Engineer: A phenylalanine flanked by prolines and glutamates marks this site on the target, a DNA-binding MarR family transcriptional regulator from Alphaproteobacteria.

The target sequence is: MLTLEEATPQDLVAACRRLYASIDRLDAKAANTVGVSRNDLRCLNMLAEEPAKPSKIAEELGLTTGSVTTLLDRLERANLAKRERDPDDRRGIIVRPTPYLFETLGPIYSGVAKEIERTAAEYSTEERKAAVKHLNDASSAYEVVTSLDDR

The starting 71-residue minibinder is: MSEEEKLRERVERTIENFEAYVAGRIQKFKDTVENNPDMSIEEIRKEFKRMVIDIEYFYKDFLEHIKKILE

Analyst: Every structure and binding outcome here is computed, not measured. Each mutant edits the parent, meaning the best binder so far, and is compared with it.

Engineer: Does binding go down after N17R/D54P?

Analyst: Yes, predicted binding falls steeply. In the parent, N17 on helix 1 touches target F102, and D54 on helix 2 forms a salt bridge with target R96. The mutant cannot be placed reliably. Proline may disrupt its helix, but the edits' effects aren't separable.

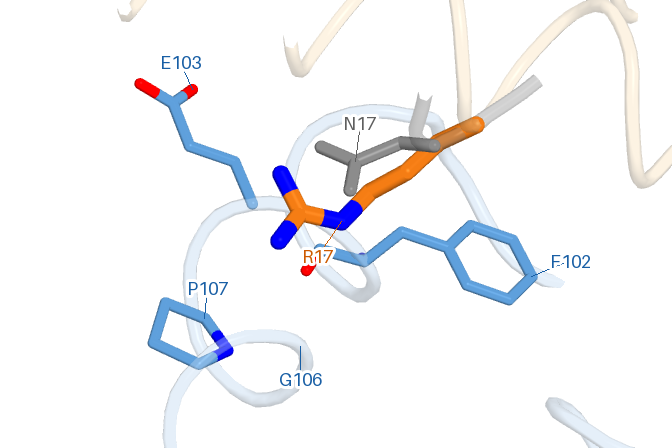
N17R is shown near target F102, E103, G106 and P107, with the old side chain gray, the new one orange and target residues blue. Each close-up shows one of several predicted models, with close polar atoms joined by dashes; the text goes by what most predictions agree on, which may be fewer bonds.

Engineer: I only want improved binding. Does K28V/R50L qualify?

Analyst: It doesn't; modelled binding is far worse. Binder K28 lies against target E49 and E50, while binder R50 grazes target D88. With both replaced, no dependable arrangement emerges, perhaps because this acidic surface favors positive charge.

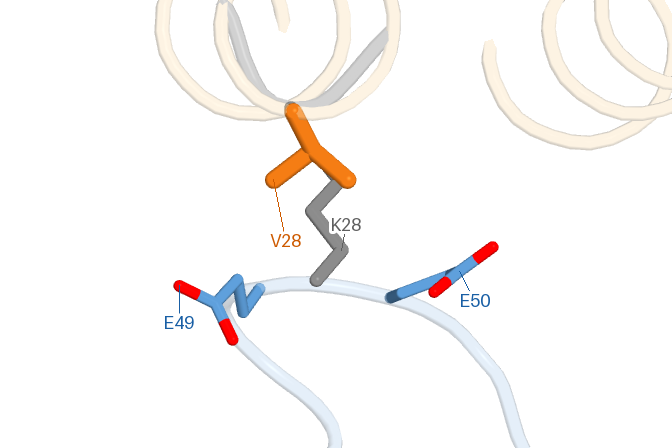
K28V is overlaid on the parent's pose beside target E49 and E50.

Engineer: Is I44V predicted to improve on the parent?

Analyst: No, it's roughly equal, so the parent stays. Neither side chain at this helix 2 position keeps contact with the target.

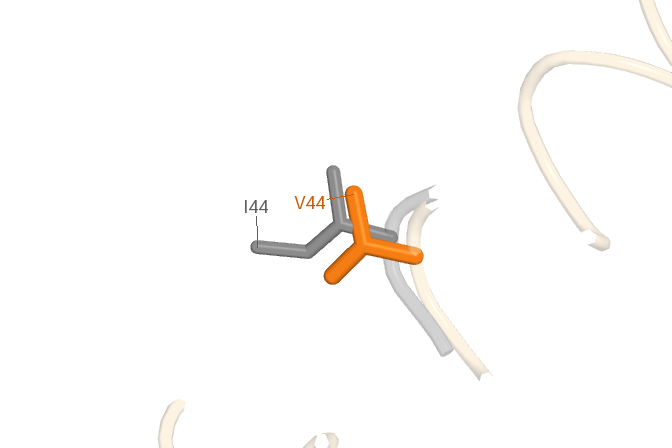
I44V is shown with no target residue near enough to draw.

Engineer: Does Y57V/H65Y lower binding?

Analyst: No, predicted binding rises, and both edits carry forward. On helix 2, V57 keeps target R96 but gives up E84. Binder Y65 retains histidine's contact with target P99 and hydrogen bond to E103, adding packing against Y100 and E103. An unfavorable approach between binder D54 and target E50 also disappears. The larger ring plausibly helps, though neither edit is tested alone here.

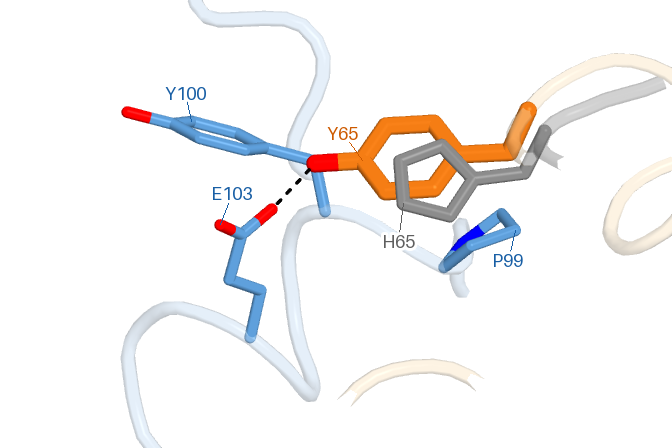
H65Y is shown with target P99, Y100 and E103.

Engineer: Does R10E qualify as a gain?

Analyst: It doesn't; expected binding drops. R10 on helix 1 forms a salt bridge with target E103, whereas glutamate makes no lasting contact. Binder R13 and N17 pick up E103, but binder Y65 loses its hydrogen bond there. An acid probably suits that acidic neighbor poorly.

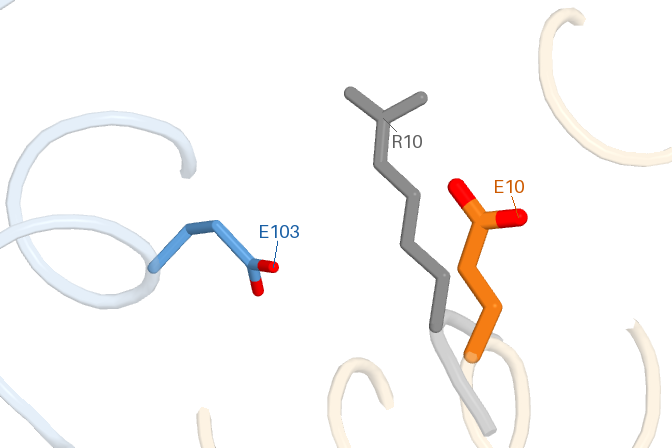
R10E is shown with target E103.

Engineer: Is N17M an improvement?

Analyst: No, it's a predicted step backward. Methionine keeps target F102 and reaches G106, while binder K28 loses target E49. The contacts don't clearly explain the decline.

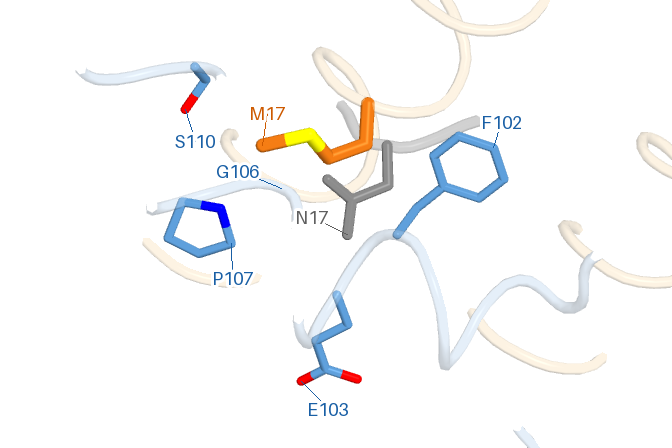
N17M appears with target F102, E103, G106, P107 and S110.

Engineer: After T14N, does binding fall?

Analyst: No, computed binding goes up, and this becomes the parent. Threonine on helix 1 has no persistent target contact, but asparagine hydrogen-bonds to target E103. Its amide can donate to the carboxylate, which likely explains the gain.

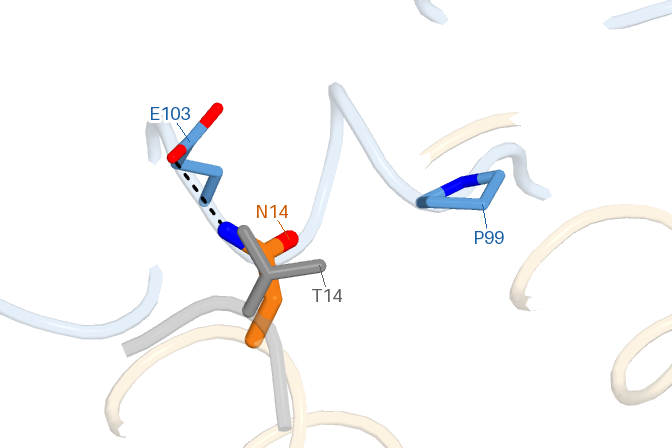
T14N is shown with target P99 and E103.

Engineer: Does R10K/F58S make the cut?

Analyst: It doesn't; predicted binding drops sharply. K10 still touches target E103 but lacks arginine's salt bridge. F58 on helix 2 rests against target T98, P99 and F102, and serine loses them all. Binder K28 gains a salt bridge to target E50. Uncovering the hydrophobic patch looks costly, although either edit could contribute.

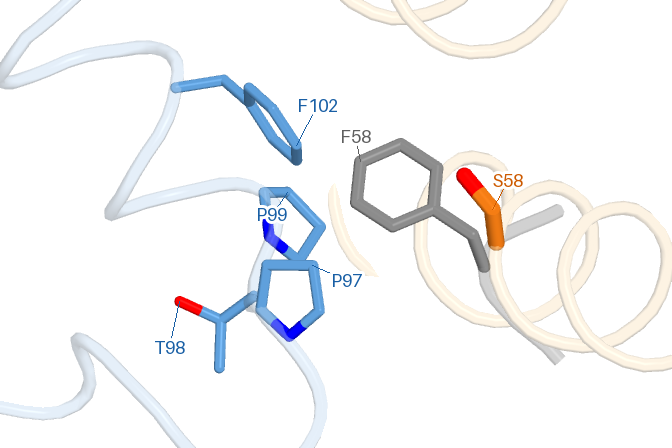
F58S is shown with target P97, T98, P99 and F102.

Engineer: Is I53T/V57Y expected to beat the parent?

Analyst: No, they're about equal. Binder I53 sits against target P87, while threonine only brushes P87 and R96. Y57 keeps target R96 and regains E84, but binder D54 and D61 now approach target E50 and E84, respectively, acid against acid. Gains and losses may cancel.

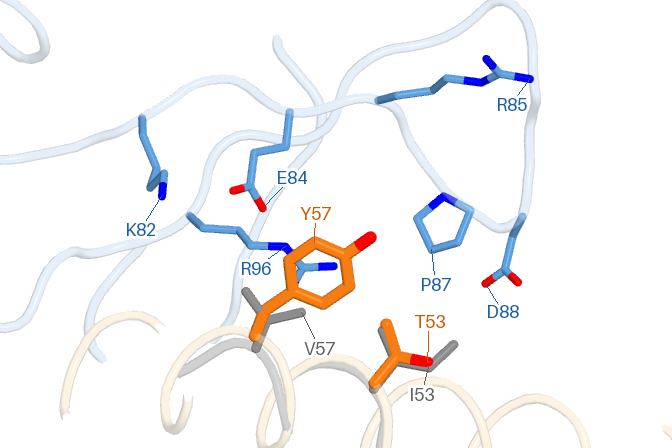
I53T/V57Y appears with target K82, E84, R85, P87, D88 and R96.

Engineer: Does R25I weaken binding?

Analyst: No, it stays level in the prediction. Isoleucine on helix 1 still contacts target E50 without arginine's salt bridge. Binder Y21 gains target P97, and binder E47 no longer crowds target E50. The bridge seems dispensable, or compensated.

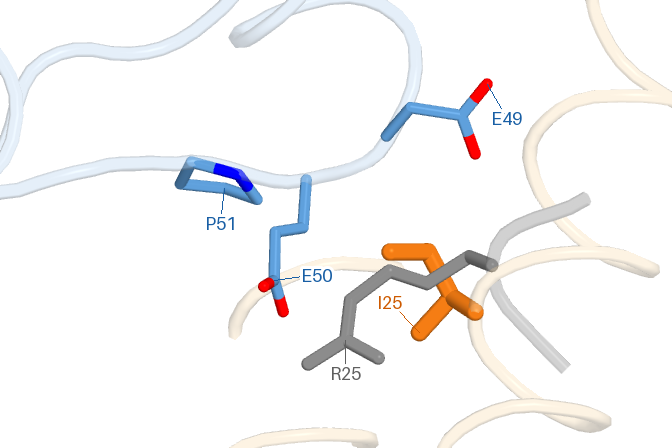
R25I is shown with target E49, E50 and P51.

Engineer: Does D54W/F58S count as a gain?

Analyst: It doesn't; modelled binding declines. Tryptophan trades the salt bridge to target R96 for packing across P87, I94 and R96, keeping P51. Serine abandons the patch around target F102 and merely skims R96. Binder K28 and D61 gain salt bridges, yet the new contacts apparently cannot replace what is lost.

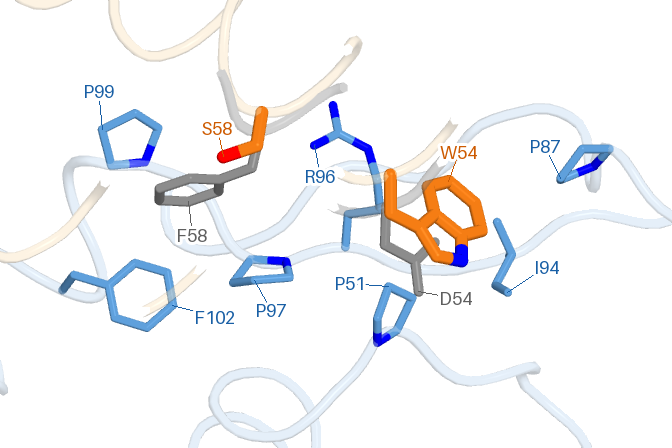
D54W/F58S appears with target P51, P87, I94, R96, P97, P99 and F102.

Engineer: Does R50K improve on the parent?

Analyst: No, the prediction is roughly equal. In this parent, binder R50 forms salt bridges with target D86 and D88 but sits near positive R96. Lysine only grazes target E50. Losing attraction and repulsion together may even out.

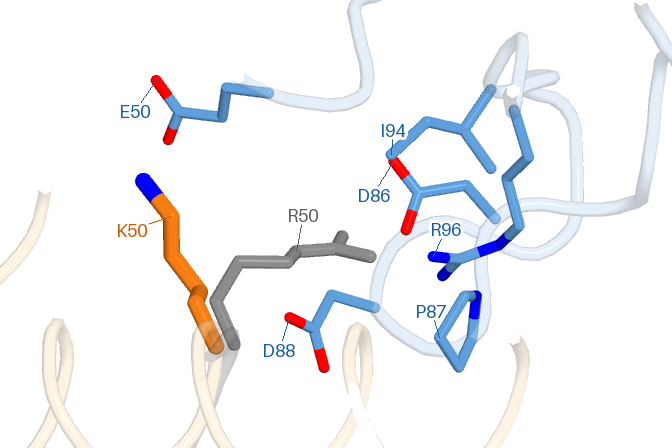
R50K appears with target E50, D86, P87, D88, I94 and R96.

Engineer: Does binding drop with E47H/V57Y?

Analyst: No, predicted binding holds level. Histidine removes an acid near target E50 without making a stable contact, and tyrosine adds target E84 alongside R96. The salt bridge to target E50 passes from binder R25 to K28, with no evident net benefit.

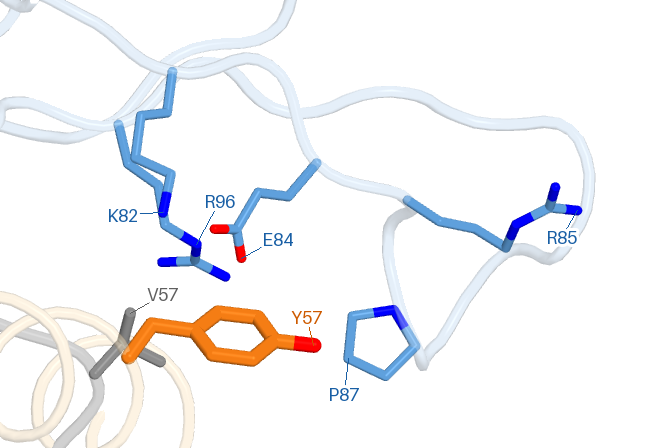
V57Y is shown with target K82, E84, R85, P87 and R96.

Engineer: Does N14M qualify?

Analyst: It doesn't; computed binding goes down. Methionine leans on target P99 and E103 but forfeits the hydrogen bond to E103, and binder F58 loses target T98. This suggests that position 14 benefits from polar pairing more than bulk.

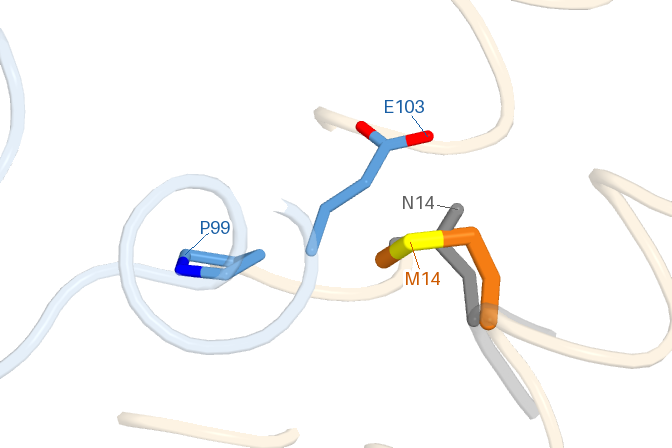
N14M is shown with target P99 and E103.

Engineer: Is D54E predicted to be better?

Analyst: No, it's a step backward. The longer acid keeps target P51 but loses the salt bridge to R96. Binder K28 also comes off target E50, and binder D61 nears the like-charged target E84. Which change matters is unclear.

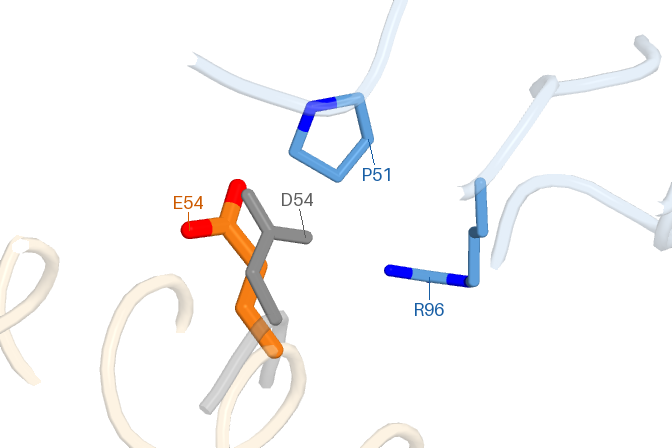
D54E is shown with target P51 and R96.

Engineer: Does D54Q reduce binding?

Analyst: No, expected binding is about unchanged. Glutamine also keeps target P51 without bridging to R96, so losing that bridge cannot alone explain the glutamate result. At this length, a neutral side chain may be easier to accommodate near target E50.

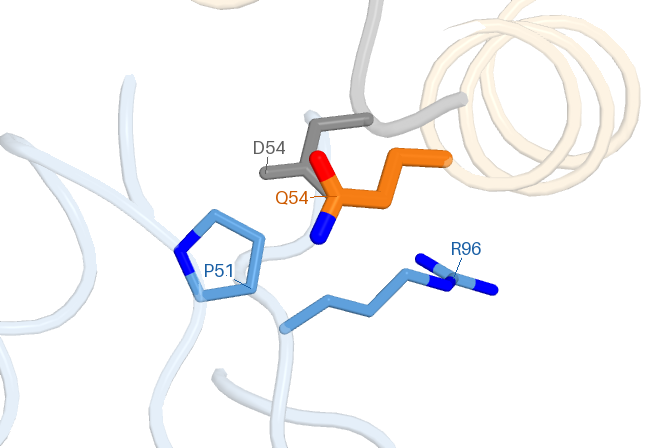
D54Q is shown with target P51 and R96.

Engineer: Does K28E earn a place?

Analyst: It doesn't; predicted binding is far weaker. Lysine on helix 1 lies against target E49 and E50, and the mutant has no trustworthy docked position. Repulsion between the new acid and that pair is a likely cause.

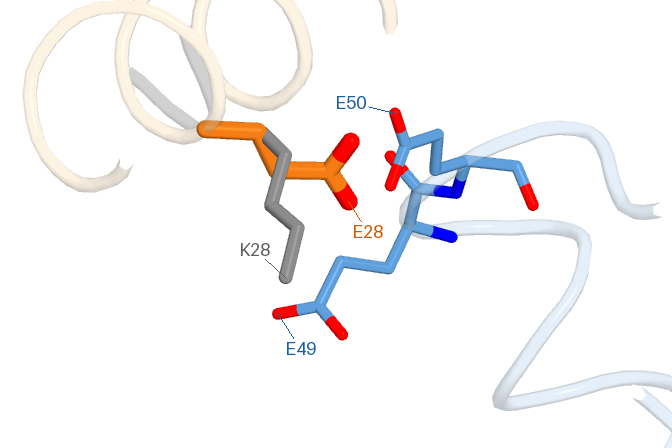
K28E is overlaid on the parent's pose beside target E49 and E50.

Engineer: Is Y21A an improvement on the parent?

Analyst: No, it's a large step backward in the prediction. Y21 on helix 1 rests against target F102, and with alanine the binder's placement becomes uncertain. The ring probably supplies important packing, though it may also support the binder's fold.

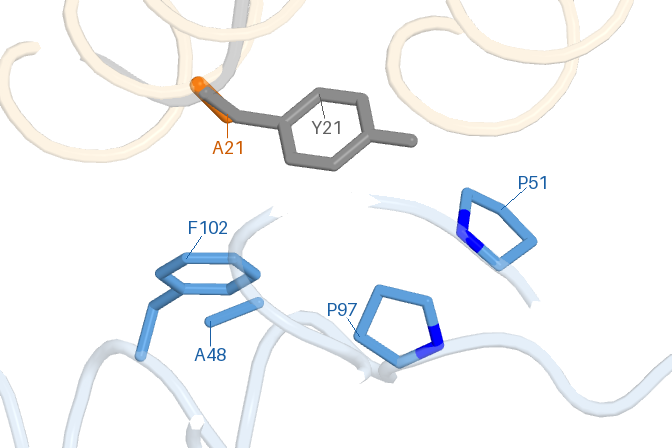
Y21A is overlaid on the parent's pose near target A48, P51, P97 and F102.

Engineer: Which design is best overall?

Analyst: The one carrying T14N/Y57V/H65Y. It is predicted to bind far better than the start, with a confidently modelled interface.

Its sequence is: MSEEEKLRERVERNIENFEAYVAGRIQKFKDTVENNPDMSIEEIRKEFKRMVIDIEVFYKDFLEYIKKILE

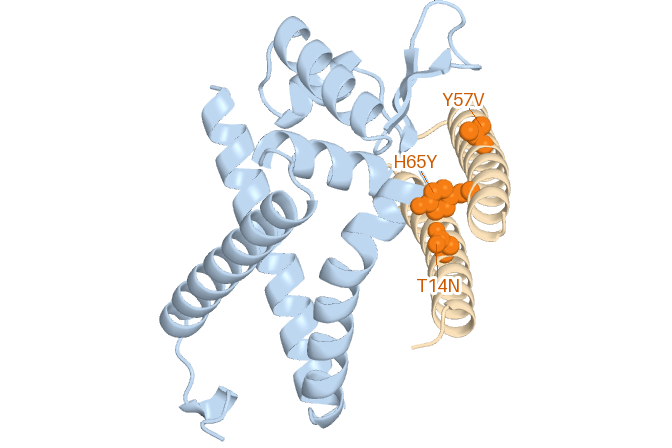
The final complex shows the target in pale blue, the binder in pale orange and side chains that differ from the start as orange spheres.

Engineer: What does this target want from a binder?

Analyst: The predictions favor aromatic packing bordered by partners for the target's acids. Binder Y21, F58 and Y65 cover the target surface around P99, Y100 and F102. The evidence is most direct for Y21, since the other two change only alongside further edits.

Around that center, they favor positive K28 beside target E49 and E50, with binder R10 offering a salt bridge and N14 a hydrogen bond to target E103. Binder position 17 does better with asparagine than methionine, and position 54 accepts aspartate or glutamine. Binder positions 25, 44, 47, 50, 53 and 57 tolerate the replacements tried.

They disfavor acids at binder positions 10 and 28, methionine at 14, glutamate and probably proline at 54, and small side chains at 21 and probably 58. Extra contacts alone do not reliably improve predicted binding.